The target is the C-terminal domain-containing protein of the chromosomal replication initiator DnaA family from Planctomycetota, and the sequence used may be just one domain of it. The site is mostly helical, with aromatic side chains lying among charged and polar ones.

Target sequence: MAKRTILGEGKVKTINALICNRFNIDESLIYQTRRGEENIPRLFAISLSRELSGLSFPEIAKRYKIKSYKTVASSIFRLKERMKISNRIRKDYIKLLKTCSQQES

Starting binder, a 77-residue minibinder: MSESEDEEDMELLELMLEVVDMAQSGEGFKEIKKEYEILKKEMKNRKDSEDKRMFRKVAKFIAEAEKKKKKKKKKKK

In silico complex, binder last:
Amino acid sequence: MAKRTILGEGKVKTINALICNRFNIDESLIYQTRRGEENIPRLFAISLSRELSGLSFPEIAKRYKIKSYKTVASSIFRLKERMKISNRIRKDYIKLLKTCSQQES
Amino acid sequence: MSESEDEEDMELLELMLEVVDMAQSGEGFKEIKKEYEILKKEMKNRKDSEDKRMFRKVAKFIAEAEKKKKKKKKKKK
Repeated sequence: MAKRTILGEGKVKTINALICNRFNIDESLIYQTRRGEENIPRLFAISLSRELSGLSFPEIAKRYKIKSYKTVASSIFRLKERMKISNRIRKDYIKLLKTCSQQES
Repeated sequence: MSESEDEEDMELLELMLEVVDMAQSGEGFKEIKKEYEILKKEMKNRKDSEDKRMFRKVAKFIAEAEKKKKKKKKKKK
């Protein structure tokens, strides 16, 4: 078991907690998927974990119960597309990114 | 042995995301173009439809970033 993976999972826990606090949601919602309904907090969690946790795509996929590591990448692209359309989503993400980066340094 | 194929796949996906991130941040566009050319070269050998779909998204992000910079900048001085 790599030390990087253990530290990365701690980072993921912090990221998830900050997201839940910001959106006032239960963490279980980050792991839910529904057909035809976007889960922006889940997209935030996946993208922030990829940027900050040091975990590989397969490790992120496992952590968020995603079938394929390629789906991790496509989820991140989906969030980037949503941030182009919504200033609120973009500002939320930027704020979360900054906060999550500062807490684990 | 199906070992390093996944690693090359993941490297490609990371390159795609990095190119888009650089384009959206407005960082040096010459560097973005370099990375994009590397990505295009790697995509010539890829047949996975999901990889191709994601690459088309990357191309759209790059094109939009170019238009946005030309329009806003006009003459950055």

The binder lays its first and third helices across the target's Phe57, Tyr69 and Phe77, with acidic side chains reaching Arg50, Lys70, Lys80 and Lys84. All structures and effects described here come from computation, not experiment.

The binder bearing lysine 57 to tyrosine is predicted to engage the target less tightly than the starting design. The lysine, on the third helix, forms a salt bridge with the target's Glu81. Tyrosine rests against the target's Phe77 instead, which apparently does not repay the lost charge pair.

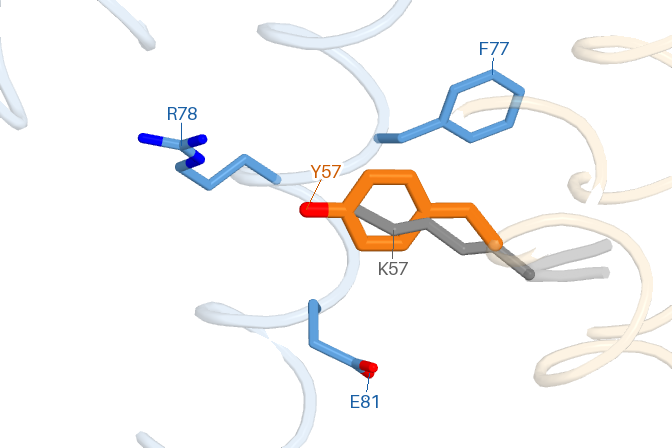
Binder lysine 57 to tyrosine near the target's Phe77 and Glu81, with the old side chain gray, the new one orange and target residues blue. Dashes in these pictures mark polar contacts in a single prediction; the text follows the consensus of the predictions, so the two can differ.

The leucine 17 to tyrosine variant shows poorer predicted binding. From the first helix, leucine touches the target's Arg50, Phe57, Ile76 and Phe77. Tyrosine loses Phe77, and the binder's Asp21 loses its salt bridge to the target's Lys80, suggesting that the ring fits this largely hydrophobic patch poorly.

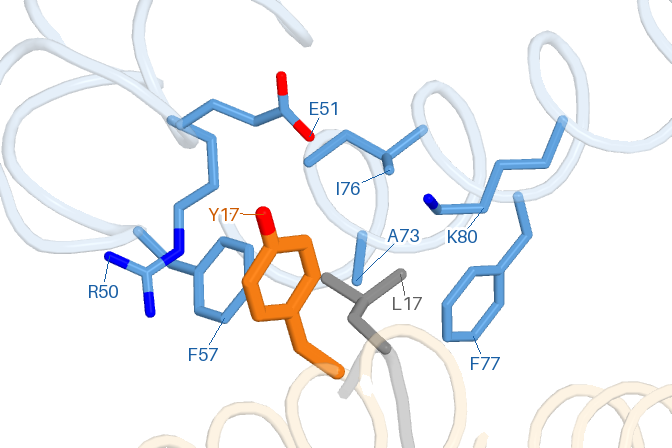
Binder leucine 17 to tyrosine among the target's Arg50, Phe57, Ile76 and Phe77.

Combining leucine 13 to threonine, glutamine 24 to methionine and phenylalanine 61 to leucine gives a variant expected to associate far less readily. No reliable bound structure emerges. The binder's Leu13 had covered the target's Phe57, Tyr69, Lys70 and Ala73, and its Phe61 had covered Lys80, Glu81 and Lys84. Shrinking both could cost much buried surface, though no single mutation can be blamed.

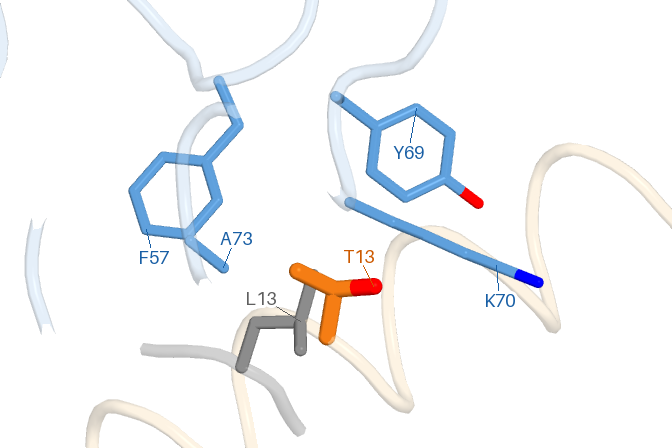
Binder leucine 13 to threonine beside the target's Phe57, Tyr69, Lys70 and Ala73.

Together, glutamate 14 to methionine, aspartate 21 to proline and valine 58 to glutamate seem to hurt predicted binding badly, and the binder cannot be placed with confidence. The mutations remove the acids paired with the target's Arg50 and Lys80, put proline in a helix, and introduce a charge where valine met the target's Phe77. Any could contribute.

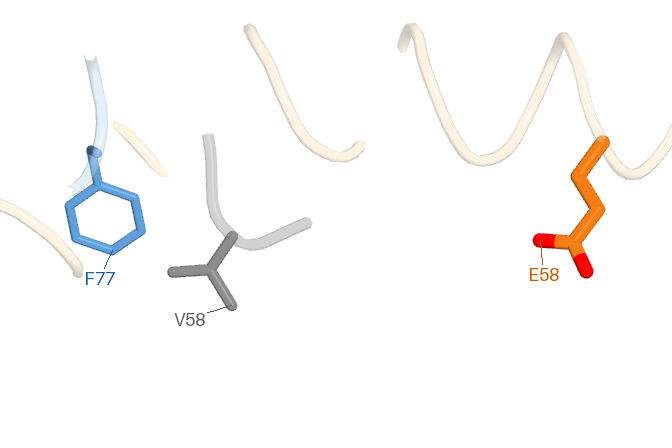
Binder valine 58 to glutamate near the target's Phe77, with the variant overlaid on the earlier pose.

Relative to the starting design, leucine 13 to phenylalanine with aspartate 51 to alanine is predicted to bind about the same. The ring keeps the target's Tyr69, Lys70 and Ala73 but loses Phe57. Alanine gives up a salt bridge to Lys70, while the binder's Glu50 settles against that lysine. Gains and losses may cancel, and neither mutation is kept.

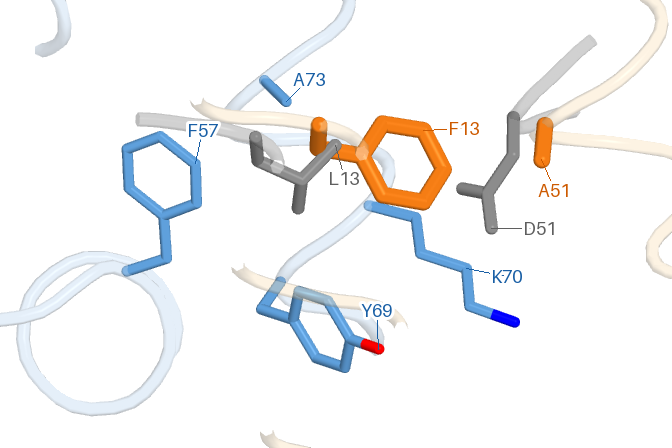
Binder leucine 13 to phenylalanine and aspartate 51 to alanine, with the target's Phe57, Tyr69, Lys70 and Ala73.

Methionine 16 to tyrosine with valine 58 to phenylalanine strongly disfavors binding in the prediction, leaving no dependable pose. Both original side chains touch the target's Phe77, from different helices, so the added rings may crowd it.

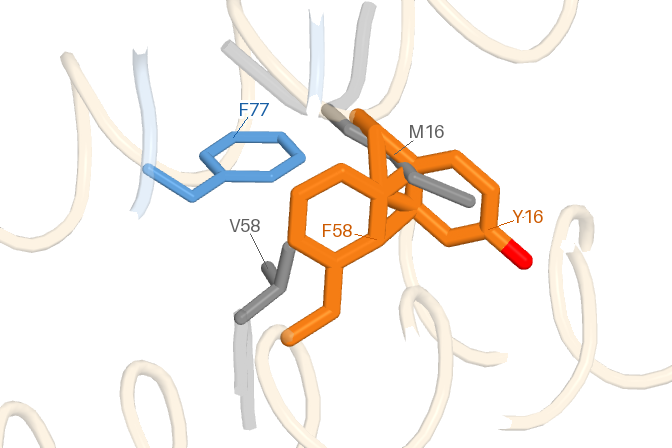
Binder methionine 16 to tyrosine and valine 58 to phenylalanine around the target's Phe77.

The binder bearing methionine 54 to asparagine is predicted to engage the target far more tightly. Methionine, on the third helix, lies against the target's Ala73, Ser74 and Phe77. Asparagine retains Ser74 and Phe77 and adds a hydrogen bond to the backbone of Lys70, while the binder's Glu50 gains one to the target's Ser68. A short amide plausibly lets the helix sit more snugly on this polar stretch. This becomes the best design so far.

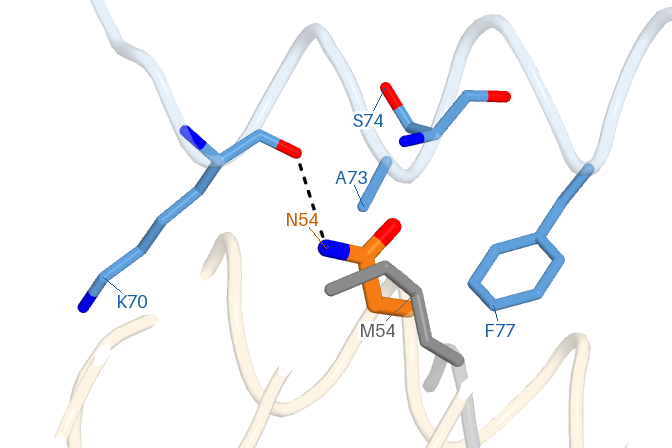
Binder methionine 54 to asparagine beside the target's Lys70, Ala73, Ser74 and Phe77.

The variant with leucine 13 to glutamate and asparagine 54 to glutamine shows much poorer computed binding, with no trustworthy pose. Glutamate brings a charge to where leucine met the target's Phe57 and Tyr69, and the longer glutamine may overreach the Lys70 backbone. Their effects cannot be separated.

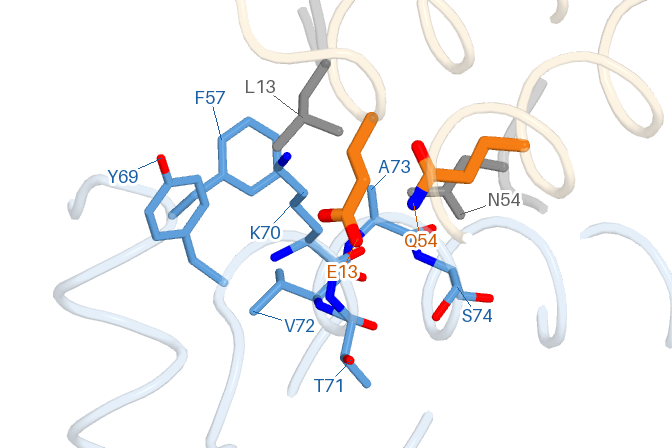
Binder leucine 13 to glutamate and asparagine 54 to glutamine, overlaid on the earlier pose near the target's Phe57, Tyr69, Lys70 and Ser74.

With asparagine 54 to tyrosine alone, the binder is expected to associate far less readily than the best design so far. Tyrosine keeps the same target partners, including the backbone hydrogen bond, so those contacts do not explain the drop. Its bulk may disturb the fit elsewhere, since the binder's Val20 leaves the target's Phe77 and its Asp6 loses a hydrogen bond to Tyr69.

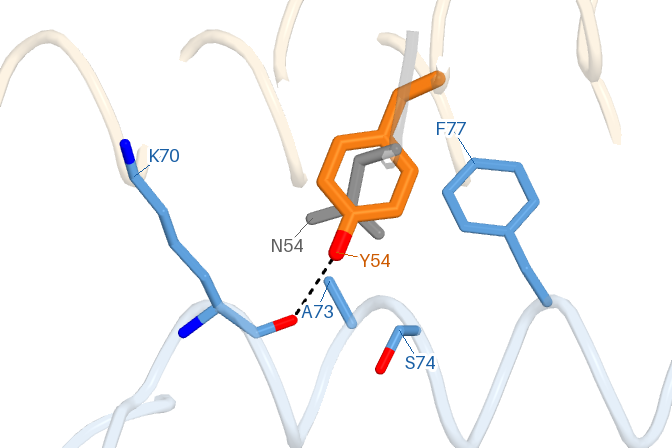
Binder asparagine 54 to tyrosine beside the target's Lys70, Ser74 and Phe77.

Changing glutamate 50 to alanine, aspartate 51 to glutamate and asparagine 54 to aspartate seems to hurt considerably in the model. Alanine forfeits hydrogen bonds to the target's Ser68 and Thr71, while the new Glu51 still pairs with Lys70. Aspartate, lacking asparagine's donor group, bonds to the target's Ser74 instead of the Lys70 backbone. The altered polar network is a likely cause.

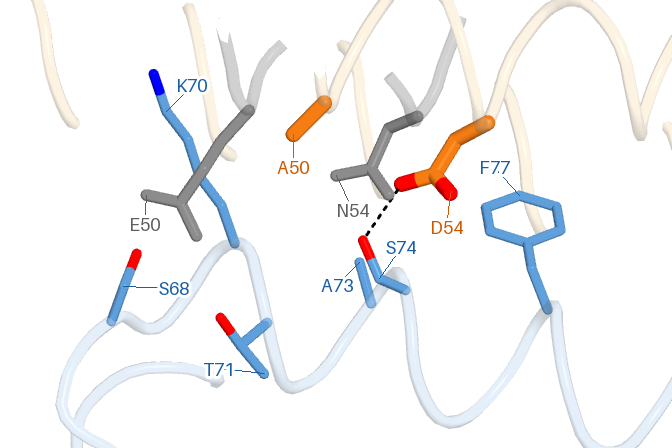
Binder asparagine 54 to aspartate and glutamate 50 to alanine near the target's Ser68, Lys70, Thr71 and Ser74.

Relative to the best design so far, glutamate 14 to alanine with phenylalanine 55 to alanine is expected to bind much worse, and its placement is uncertain. The glutamate had paired with the target's Arg50 and touched Phe57. The binder's Phe55 makes no lasting contact with the target but might support the binder's own fold.

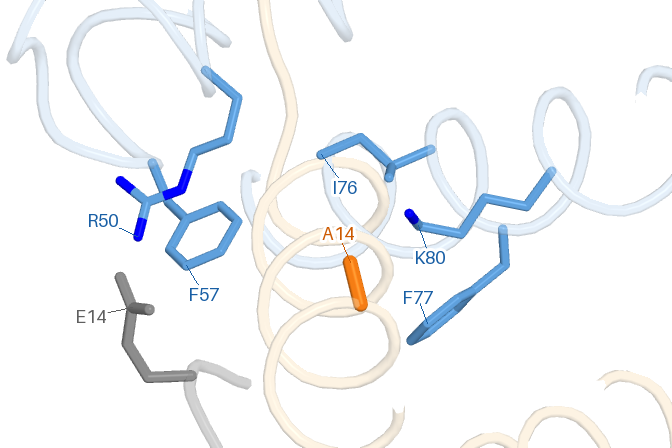
Binder glutamate 14 to alanine near the target's Arg50 and Phe57, with the variant overlaid on the earlier pose.

Leucine 17 to phenylalanine with glutamine 24 to tyrosine is predicted to disfavor binding. Phenylalanine adds the target's Ala73 and Lys80 to leucine's partners, and tyrosine leans on Lys84, which glutamine only grazed. More contact evidently need not mean a better fit. The result echoes the earlier ring at binder position 17, though the second mutation may share responsibility.

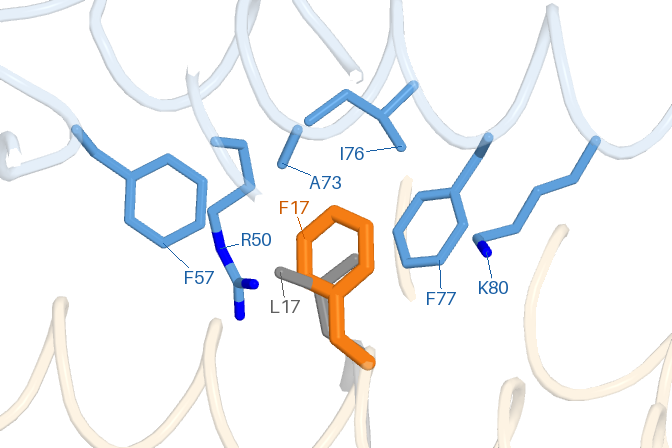
Binder leucine 17 to phenylalanine among the target's Phe57, Ala73, Ile76, Phe77 and Lys80.

The binder bearing methionine 10 to glutamine and glutamine 24 to leucine is modelled as engaging the target more tightly. The new Gln10 keeps methionine's contacts with the target's Pro58 and Tyr69 and also reaches Phe57. Leu24 lies along the target's Lys80 and Lys84, whose long hydrocarbon stems can accommodate a nonpolar neighbor. Either mutation may be responsible, and both are carried forward.

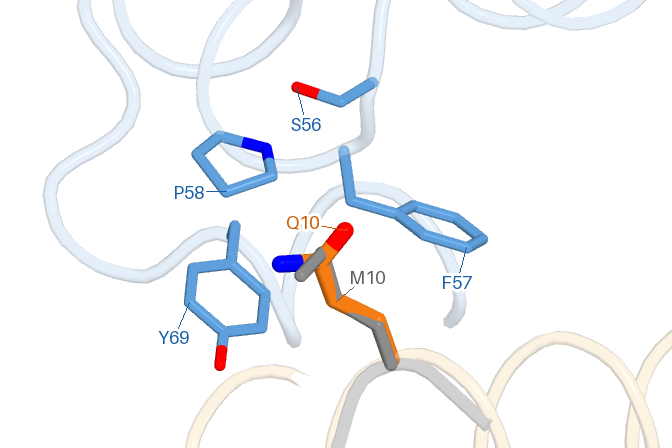
Binder methionine 10 to glutamine beside the target's Phe57, Pro58 and Tyr69.

The variant with aspartate 6 to glutamate, glutamate 50 to threonine and valine 58 to threonine shows much poorer predicted binding, and the pose moves. Hydrogen bonds disappear between binder position 6 and the target's Tyr69, and between position 50 and Ser68 and Thr71. The binder's Thr58 scarcely reaches the target's Phe77, and its Phe61 loses that ring too. Several anchors seem to loosen at once.

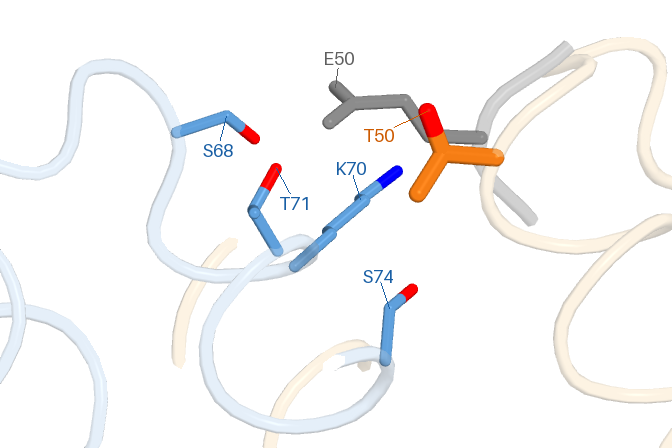
Binder glutamate 50 to threonine near the target's Ser68, Lys70 and Thr71.

With serine 2 to proline, the binder is expected to associate about as readily as the best design so far. Neither residue, in the loop at the binder's start, holds any contact with the target. Serine stays.

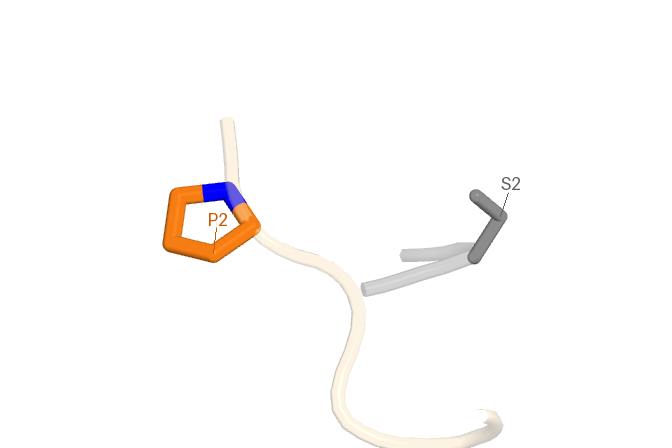
Binder serine 2 to proline, with the old binder overlaid on the new pose and no target residue near enough to draw.

Together, aspartate 6 to isoleucine, glutamate 14 to alanine and glutamate 37 to alanine seem to help in the model. Isoleucine trades a hydrogen bond to the target's Tyr69 for nonpolar packing on it, and the binder's Gln10 gains a hydrogen bond to the target's Phe57 backbone. Ala14 only brushes the target, and position 37, on the second helix, has no steady contact. Credit cannot be assigned, but all three are kept. Since Ala14 is tolerated here, the earlier double alanine result may owe more to losing the binder's Phe55.

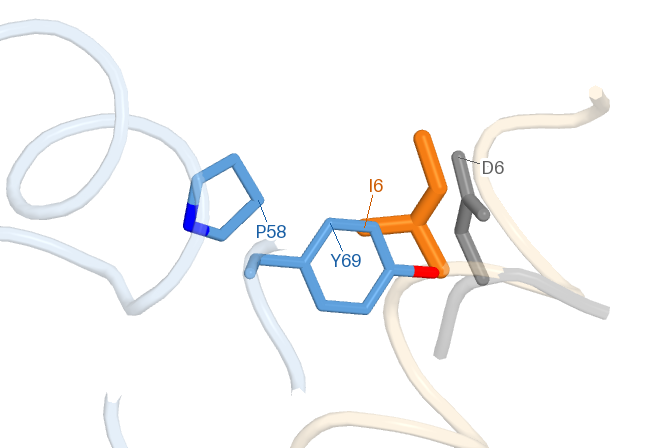
Binder aspartate 6 to isoleucine beside the target's Pro58 and Tyr69.

Relative to the best design so far, isoleucine 6 to glutamate with lysine 57 to isoleucine is predicted to bind worse. Glutamate still touches the target's Tyr69, but the binder's Gln10 loses its hydrogen bond to the target backbone. Ile57 keeps the target's Phe77 and gives up the salt bridge to Glu81. The binder's Lys60 takes over that pairing, so lost charge alone is an incomplete explanation.

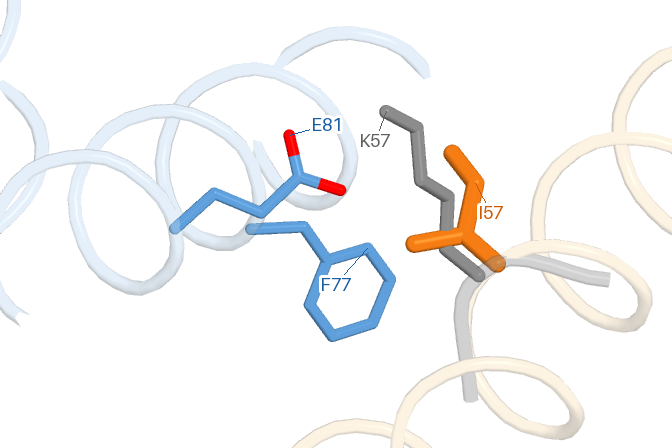
Binder lysine 57 to isoleucine near the target's Phe77 and Glu81.

The best design overall therefore carries aspartate 6 to isoleucine, methionine 10 to glutamine, glutamate 14 to alanine, glutamine 24 to leucine, glutamate 37 to alanine and methionine 54 to asparagine. It is predicted to bind far better than the start, with a confidently modelled interface.

Final binder: MSESEIEEDQELLALMLEVVDMALSGEGFKEIKKEYAILKKEMKNRKDSEDKRNFRKVAKFIAEAEKKKKKKKKKKK

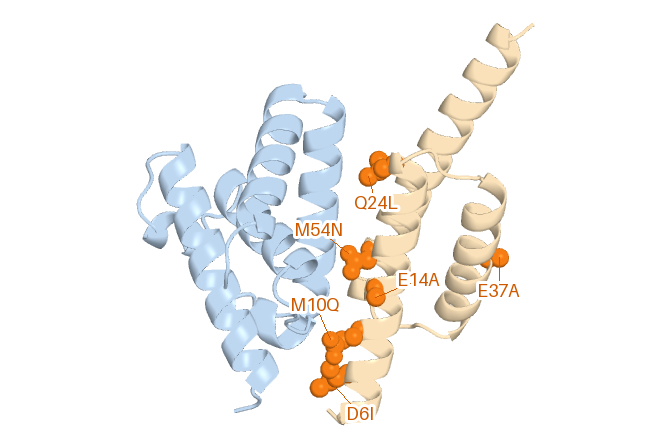
The final complex, with the target pale blue, the binder pale orange and side chains that differ from the start as orange spheres.

Against this target, the predictions favor compact nonpolar side chains over the patch formed by its Phe57, Ala73, Ile76 and Phe77, supplied by the binder's Leu13, Leu17, Val20 and Val58. The clearest gain comes from a short amide at binder position 54, bonded to the target's Lys70 backbone. Nearby, the favored design pairs Asp9, Asp48 and Asp51 with that lysine and extends Glu50 to the target's Ser68 and Thr71.

At the edges, with less certain individual credit, the predictions favor binder Ile6 on the target's Tyr69, Gln10 at its Phe57 backbone, and Leu24 and Phe61 along its Lys80 and Lys84. The binder's Asp21, Lys57 and Glu64 complement the target's Lys80, Glu81 and Lys84, respectively. The predictions argue against tyrosine at binder positions 17, 54 and 57. More tentatively, because these mutations come in groups, they discourage polar residues at 13 and 58, added bulk around the target's Phe77, and removal of the binder's Glu50 or Phe55.